Substitutions in a minibinder against quinol monooxygenase YgiN

The target is quinol monooxygenase YgiN from Actinomycetes, or possibly one domain of it. Its binding site combines a helical surface with an adjacent strand.

Target sequence: MTTTVVAEIRPLAGQEREVEQALRAAVTRVLAEDRGCERYELNTDPTDGSYVMIERWADEAALAEHAAGPAFADLGTALEGRLAQPIVVRALHPLT

Starting 92-residue minibinder: GKVISLSEGEKEEILKAIADQGGFDSEEFLEGSEILQVLQLGEDTLQILLAYLERDGEYEAENMLAATVKKVGDKWKVTFMAVIKTFPKPIQ

Predicted complex (target, then binder):
Amino acid sequence: MTTTVVAEIRPLAGQEREVEQALRAAVTRVLAEDRGCERYELNTDPTDGSYVMIERWADEAALAEHAAGPAFADLGTALEGRLAQPIVVRALHPLT
Amino acid sequence: GKVISLSEGEKEEILKAIADQGGFDSEEFLEGSEILQVLQLGEDTLQILLAYLERDGEYEAENMLAATVKKVGDKWKVTFMAVIKTFPKPIQ
Repeated sequence: MTTTVVAEIRPLAGQEREVEQALRAAVTRVLAEDRGCERYELNTDPTDGSYVMIERWADEAALAEHAAGPAFADLGTALEGRLAQPIVVRALHPLT
Repeated sequence: GKVISLSEGEKEEILKAIADQGGFDSEEFLEGSEILQVLQLGEDTLQILLAYLERDGEYEAENMLAATVKKVGDKWKVTFMAVIKTFPKPIQ
């Protein structure tokens, strides 16, 4: 079953550039390295300065492999100390 | 990084640190969680992938959580966390 993911990333004030840089690097790596990644798209919400990652995974196992994988681990390292809150990810069942 | 195993004491310490950072009750979190993988990123840095149960009345969701933990002195500290929420289902 394919899985749609929406993730919200909220940088600490003054960390926006470093957070965006890390997220952009993650997009490149995930698309190149992570099995089953069908979409990994970085977006900004100009109303509140947050970032939103829109993702699609071939199955739940592919999403779990991504969460356990080195590209995501390196993103976590790059984001250390730069976020206002934990990343909240919602896994969704696509209807289309 | 390489997949490793942790001692039971290390697992308990790390799960308590994650529960504290995430605002979970430690006792419920330890009971309802399962570490799925530990990836060693460096000498003092691990990535933890776990599943945990979130209950609300007659419903529960099996969520995932990814965390980076770093050893500072003799204690593990959470430096990054992502919570992957799933849909609640009736308890059977």

All structures and binding effects here are computed, and none is measured. Each trial makes one substitution in the baseline, the best design up to that point.

Trial 1, Q47M, replaces a glutamine on binder strand 2 that hydrogen-bonds to the backbone of target Ala67 and lies against Ala73. The variant is predicted to bind worse and is dropped. Methionine contacts target Phe72 and Ala73, but its side chain cannot donate a hydrogen bond, which probably explains the loss.

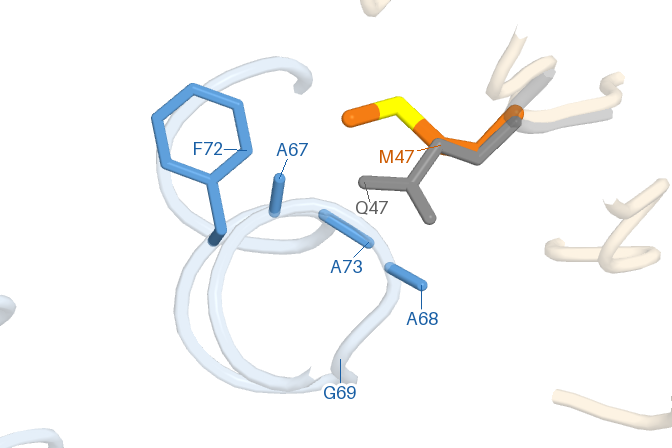
Q47M beside target Ala67, Phe72 and Ala73, with the old side chain gray, the new one orange and target residues blue. These views use one predicted model apiece and draw its polar contacts as dashes; the description keeps to bonds found in a majority of the models.

Trial 2, G1H, changes the binder's N-terminal glycine, which has no stable target contact. The predicted hold is firmer, and G1H enters the baseline. Histidine rests on target Pro70 and hydrogen-bonds to Asp74, apparently extending the interface with a ring suited to both roles.

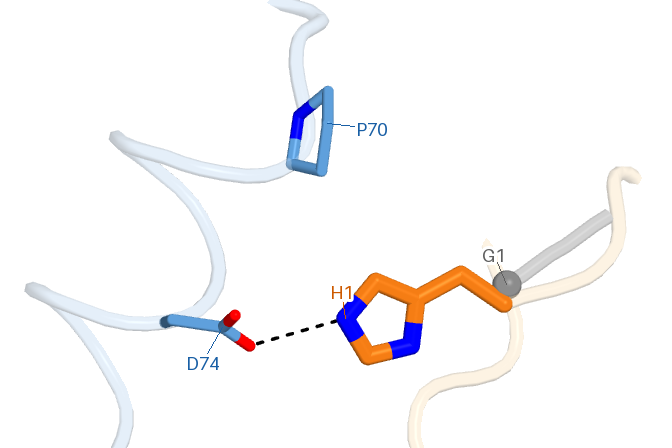
G1H beside target Pro70 and Asp74.

Trial 3, Q47I, again replaces the glutamine that meets target Ala67 and Ala73. The complex is predicted to form far less readily. Isoleucine keeps only the Ala73 contact. Like methionine it forfeits the hydrogen bond, and its branched shape may fit less well.

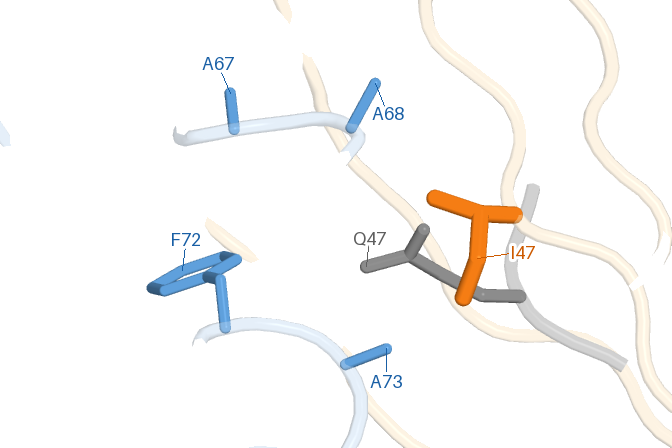
Q47I beside target Ala67 and Ala73.

Trial 4, V83T, alters a valine on binder strand 4 whose backbone pairs with target Ile87 and Val89. Recognition is expected to continue essentially unaltered, and valine stays. Threonine keeps both hydrogen bonds, presumably because neither involves the side chain.

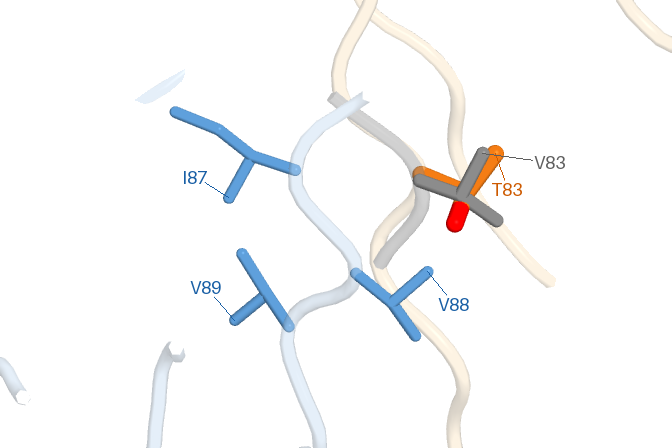
V83T beside target Ile87, Val88 and Val89.

Trial 5, T86F, changes a loop threonine just beyond binder strand 4 that has no persistent target contact. It is expected to improve binding and is carried forward. Phenylalanine lies against target Glu60 and Ala91, while binder Gln47 gains contact with target Ala68. The larger ring probably covers surface that threonine cannot reach.

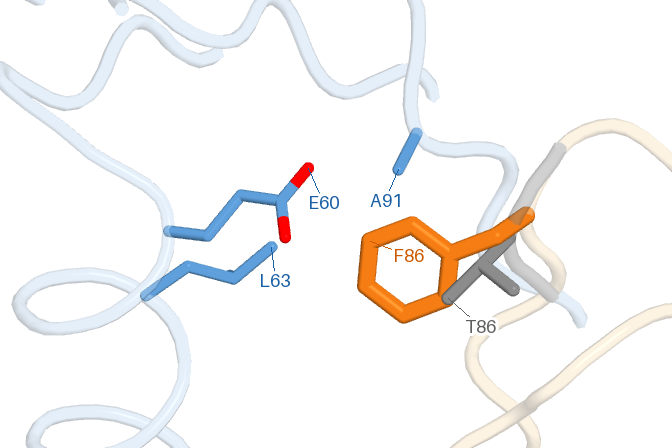
T86F beside target Glu60 and Ala91.

Trial 6, L39I, replaces a leucine on binder strand 1 that only grazes target Ala68, Gly69, Pro70 and Ala73. The variant is predicted to bind far worse and is dropped. Isoleucine makes no stable contact. Despite some gains along strand 4, binder His1 loses target Pro70 and Asp74, and binder Gln37 loses its hydrogen bond to target Ala68. Branching next to the backbone may unsettle this whole patch.

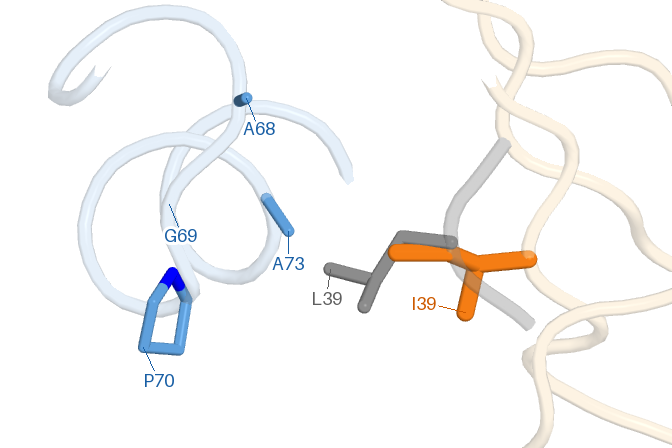
L39I beside target Ala68, Pro70 and Ala73.

Trial 7, I84L, changes an isoleucine on binder strand 4 that rests on target Val89. The modelled hold is much looser than the baseline's. Leucine still meets Val89, but binder Gln47 loses its hydrogen bond to target Ala67 and its contact with Ala68. The new shape may shift how the binder sits on the helical surface.

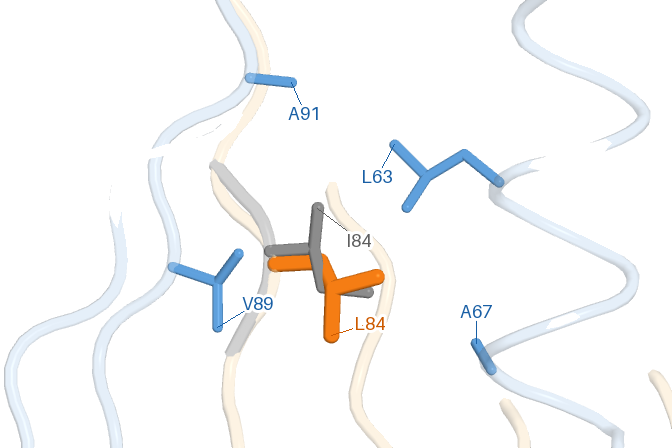
I84L beside target Ala67 and Val89.

Trial 8, L41H, replaces a leucine on binder strand 1 that covers target Ala73. The complex is predicted to form less readily. Histidine merely brushes target Thr77, binder His1 leaves target Pro70, and binder Gln47 moves its hydrogen bond from target Ala67 to Ala73. A polar ring seems a poorer partner than leucine for an alanine methyl group.

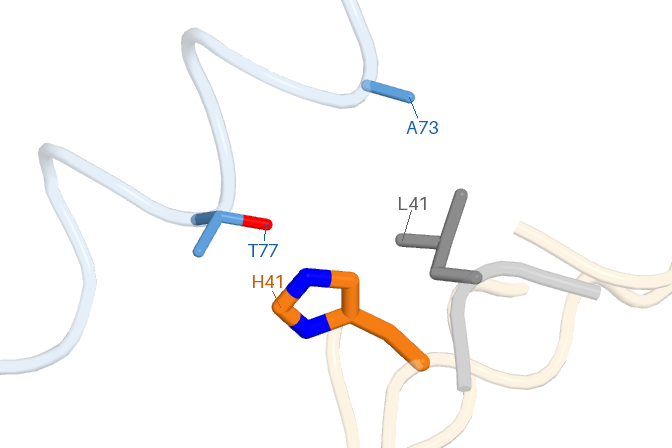
L41H beside target Ala73 and Thr77.

Trial 9, A82G, removes a methyl group on binder strand 4 that sits against target Phe72 and Ile87. Recognition is predicted to deteriorate sharply. Glycine scarcely reaches Ile87, and although its neighbors gain contacts, binder Gln47 loses target Ala67 and Ala68. Glycine probably leaves a hydrophobic cavity and makes the strand more flexible.

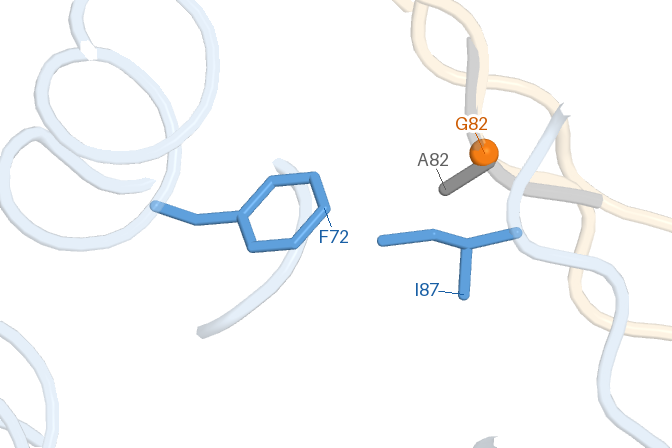
A82G beside target Phe72 and Ile87.

Trial 10, L39Y, puts an aromatic ring in place of the leucine that skims target Ala68, Gly69, Pro70 and Ala73. It is expected to weaken binding greatly. Tyrosine makes only marginal contact with Pro70, and binder His1 loses its hydrogen bond to target Asp74. The ring may be too bulky for this space.

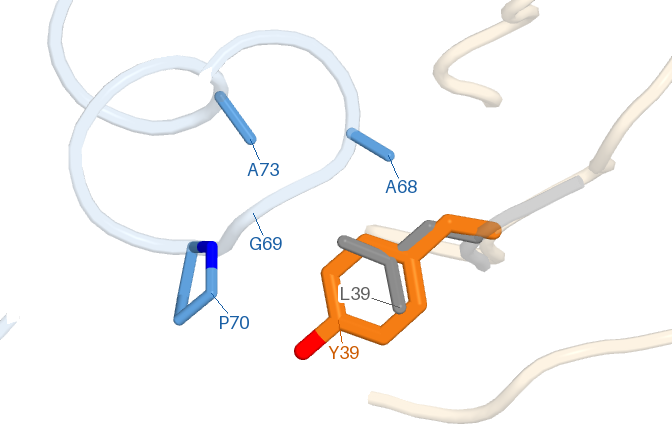
L39Y beside target Gly69 and Pro70.

Trial 11, V83K, introduces a positive charge where the valine backbone pairs with target Ile87 and Val89. The variant shows no clear predicted gain or loss, and the baseline stands. Lysine preserves the pairing, as threonine does, suggesting that this position contributes mainly through its backbone.

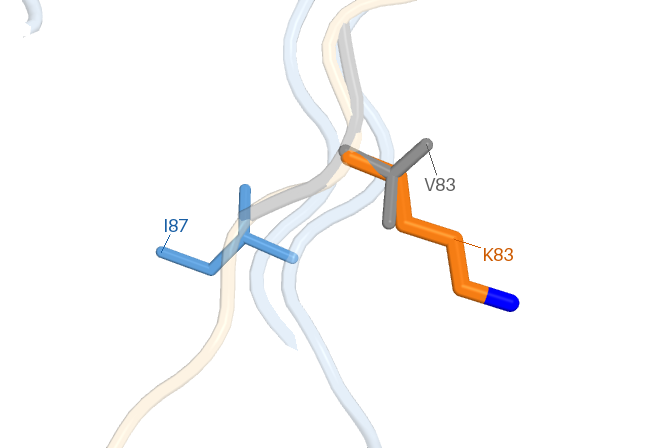
V83K beside target Ile87.

Trial 12, L39F, exchanges the leucine lightly touching target Ala68, Gly69, Pro70 and Ala73 for a ring with no hydroxyl. The predicted hold is far looser. Phenylalanine does settle against Gly69 and Pro70, so the contacts do not explain the result. Taken with isoleucine and tyrosine, it suggests that leucine's shape matters more than added contact.

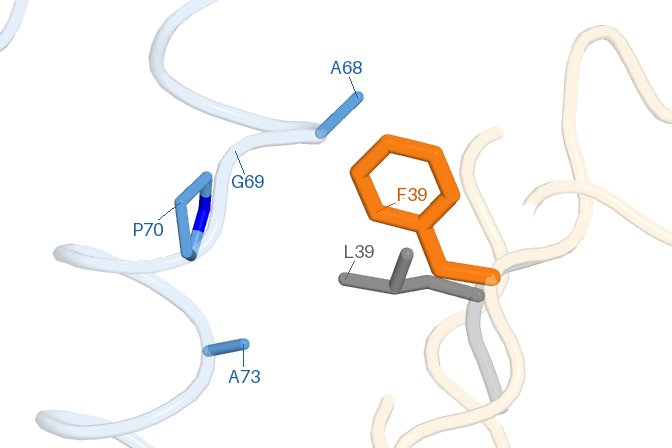
L39F beside target Gly69 and Pro70.

Trial 13, L41I, swaps the leucine on target Ala73 for its isomer. The complex is predicted to form about as readily, and leucine stays. Isoleucine also covers Ala73, so either aliphatic side chain appears adequate.

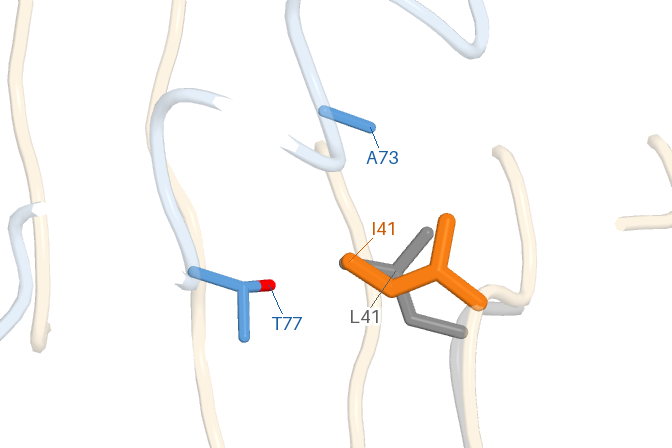
L41I beside target Ala73 and Thr77.

Trial 14, I84Y, replaces the isoleucine against target Val89 with a larger residue. Predicted recognition is about the same, and the substitution is not adopted. Tyrosine keeps Val89 and also reaches target Leu63, Ala67 and Phe72, with no evident benefit. Given the leucine result, shape seems more important here than size.

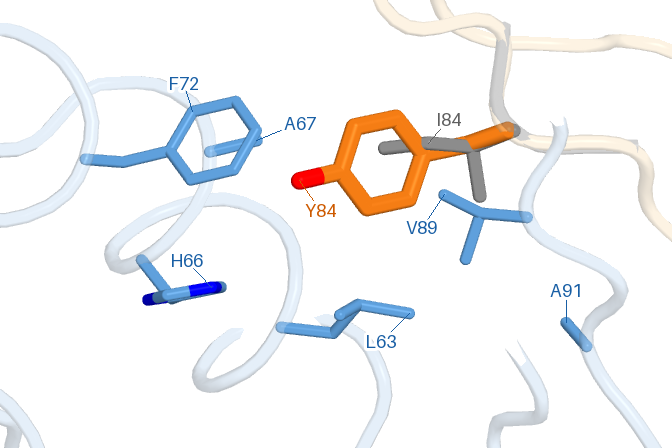
I84Y beside target Leu63, Ala67, Phe72 and Val89.

Trial 15, K70R, changes a lysine on binder strand 3 that forms a salt bridge with target Glu80. It is expected to leave binding much as it is, and lysine stays. Arginine keeps the bridge, and binder Thr79 gains a hydrogen bond to the same glutamate while binder Gln47 loses target Ala68. Either positive side chain appears to serve.

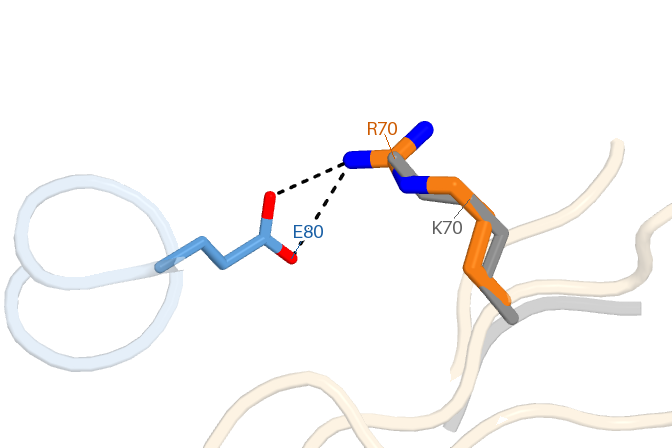
K70R beside target Glu80.

Trial 16, Q47H, replaces the glutamine that hydrogen-bonds to target Ala67 and, in this baseline, contacts Ala68 and Ala73. The variant is predicted to bind better and becomes the baseline. Histidine retains all three interactions, and binder Leu39 now rests on target Pro70. Unlike methionine and isoleucine, histidine can donate the hydrogen bond, and its rigid ring may seat the patch more snugly.

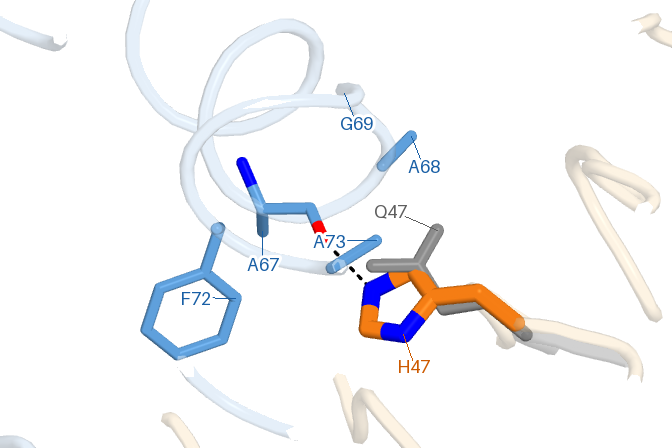
Q47H beside target Ala67, Ala68 and Ala73.

Trial 17, K85E, reverses the charge of a lysine on binder strand 4 whose backbone pairs with target Val89 and Ala91. The computed hold is neither clearly firmer nor looser, so lysine stays. Glutamate keeps the pairing and adds a salt bridge to target Arg90, whose value may be offset by the cost of drawing both charges away from water.

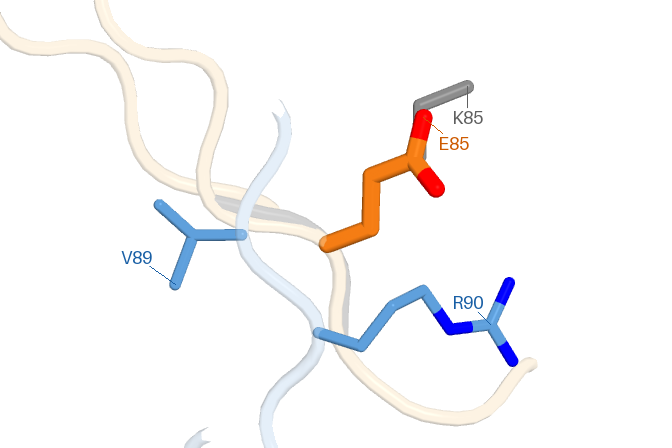
K85E beside target Val89 and Arg90.

Trial 18 repeats L41I at the leucine covering target Ala73, now with binder His47 present. The complex is predicted to form about as readily, and the baseline is unchanged. Isoleucine again keeps the Ala73 contact, which probably accounts for the tolerance.

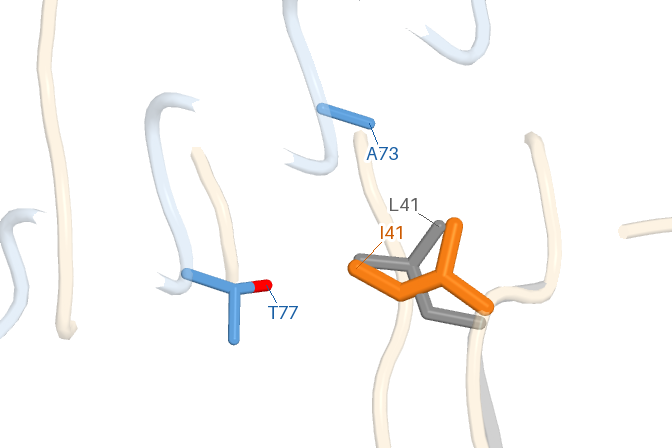
L41I beside target Ala73 and Thr77.

The best design overall is G1H/Q47H/T86F. It is predicted to bind far better than the starting design, and its interface is modelled with confidence.

Final sequence: HKVISLSEGEKEEILKAIADQGGFDSEEFLEGSEILQVLQLGEDTLHILLAYLERDGEYEAENMLAATVKKVGDKWKVTFMAVIKFFPKPIQ

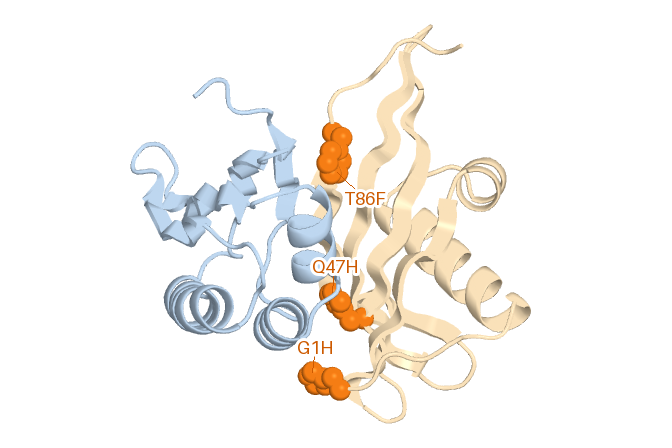
The final complex, with the target pale blue, the binder pale orange and the G1H/Q47H/T86F side chains as orange spheres.

Against this target, the predictions favor a binder strand whose backbone at positions 81, 83 and 85 pairs with target Ile87, Val89 and Ala91. The side chains tried at 83 and 85 make little difference. Around them, the models favor alanine at 82 against target Phe72 and Ile87, isoleucine or tyrosine at 84, and phenylalanine at 86. Binder Phe80, which is not varied, occupies a broad hydrophobic patch including target Phe72, Leu79, Leu83 and Ile87.

On the helical surface, the predictions favor a hydrogen-bond donor at binder position 47 for the backbone of target Ala67, with histidine the best of those tried. They also favor histidine at 1 near target Asp74, leucine at 39, and leucine or isoleucine at 41, while either lysine or arginine at 70 pairs with target Glu80. They argue against nonpolar replacements at 47, isoleucine or aromatic rings at 39, histidine at 41, glycine at 82 and leucine at 84. Extra contacts alone do not reliably improve predicted binding.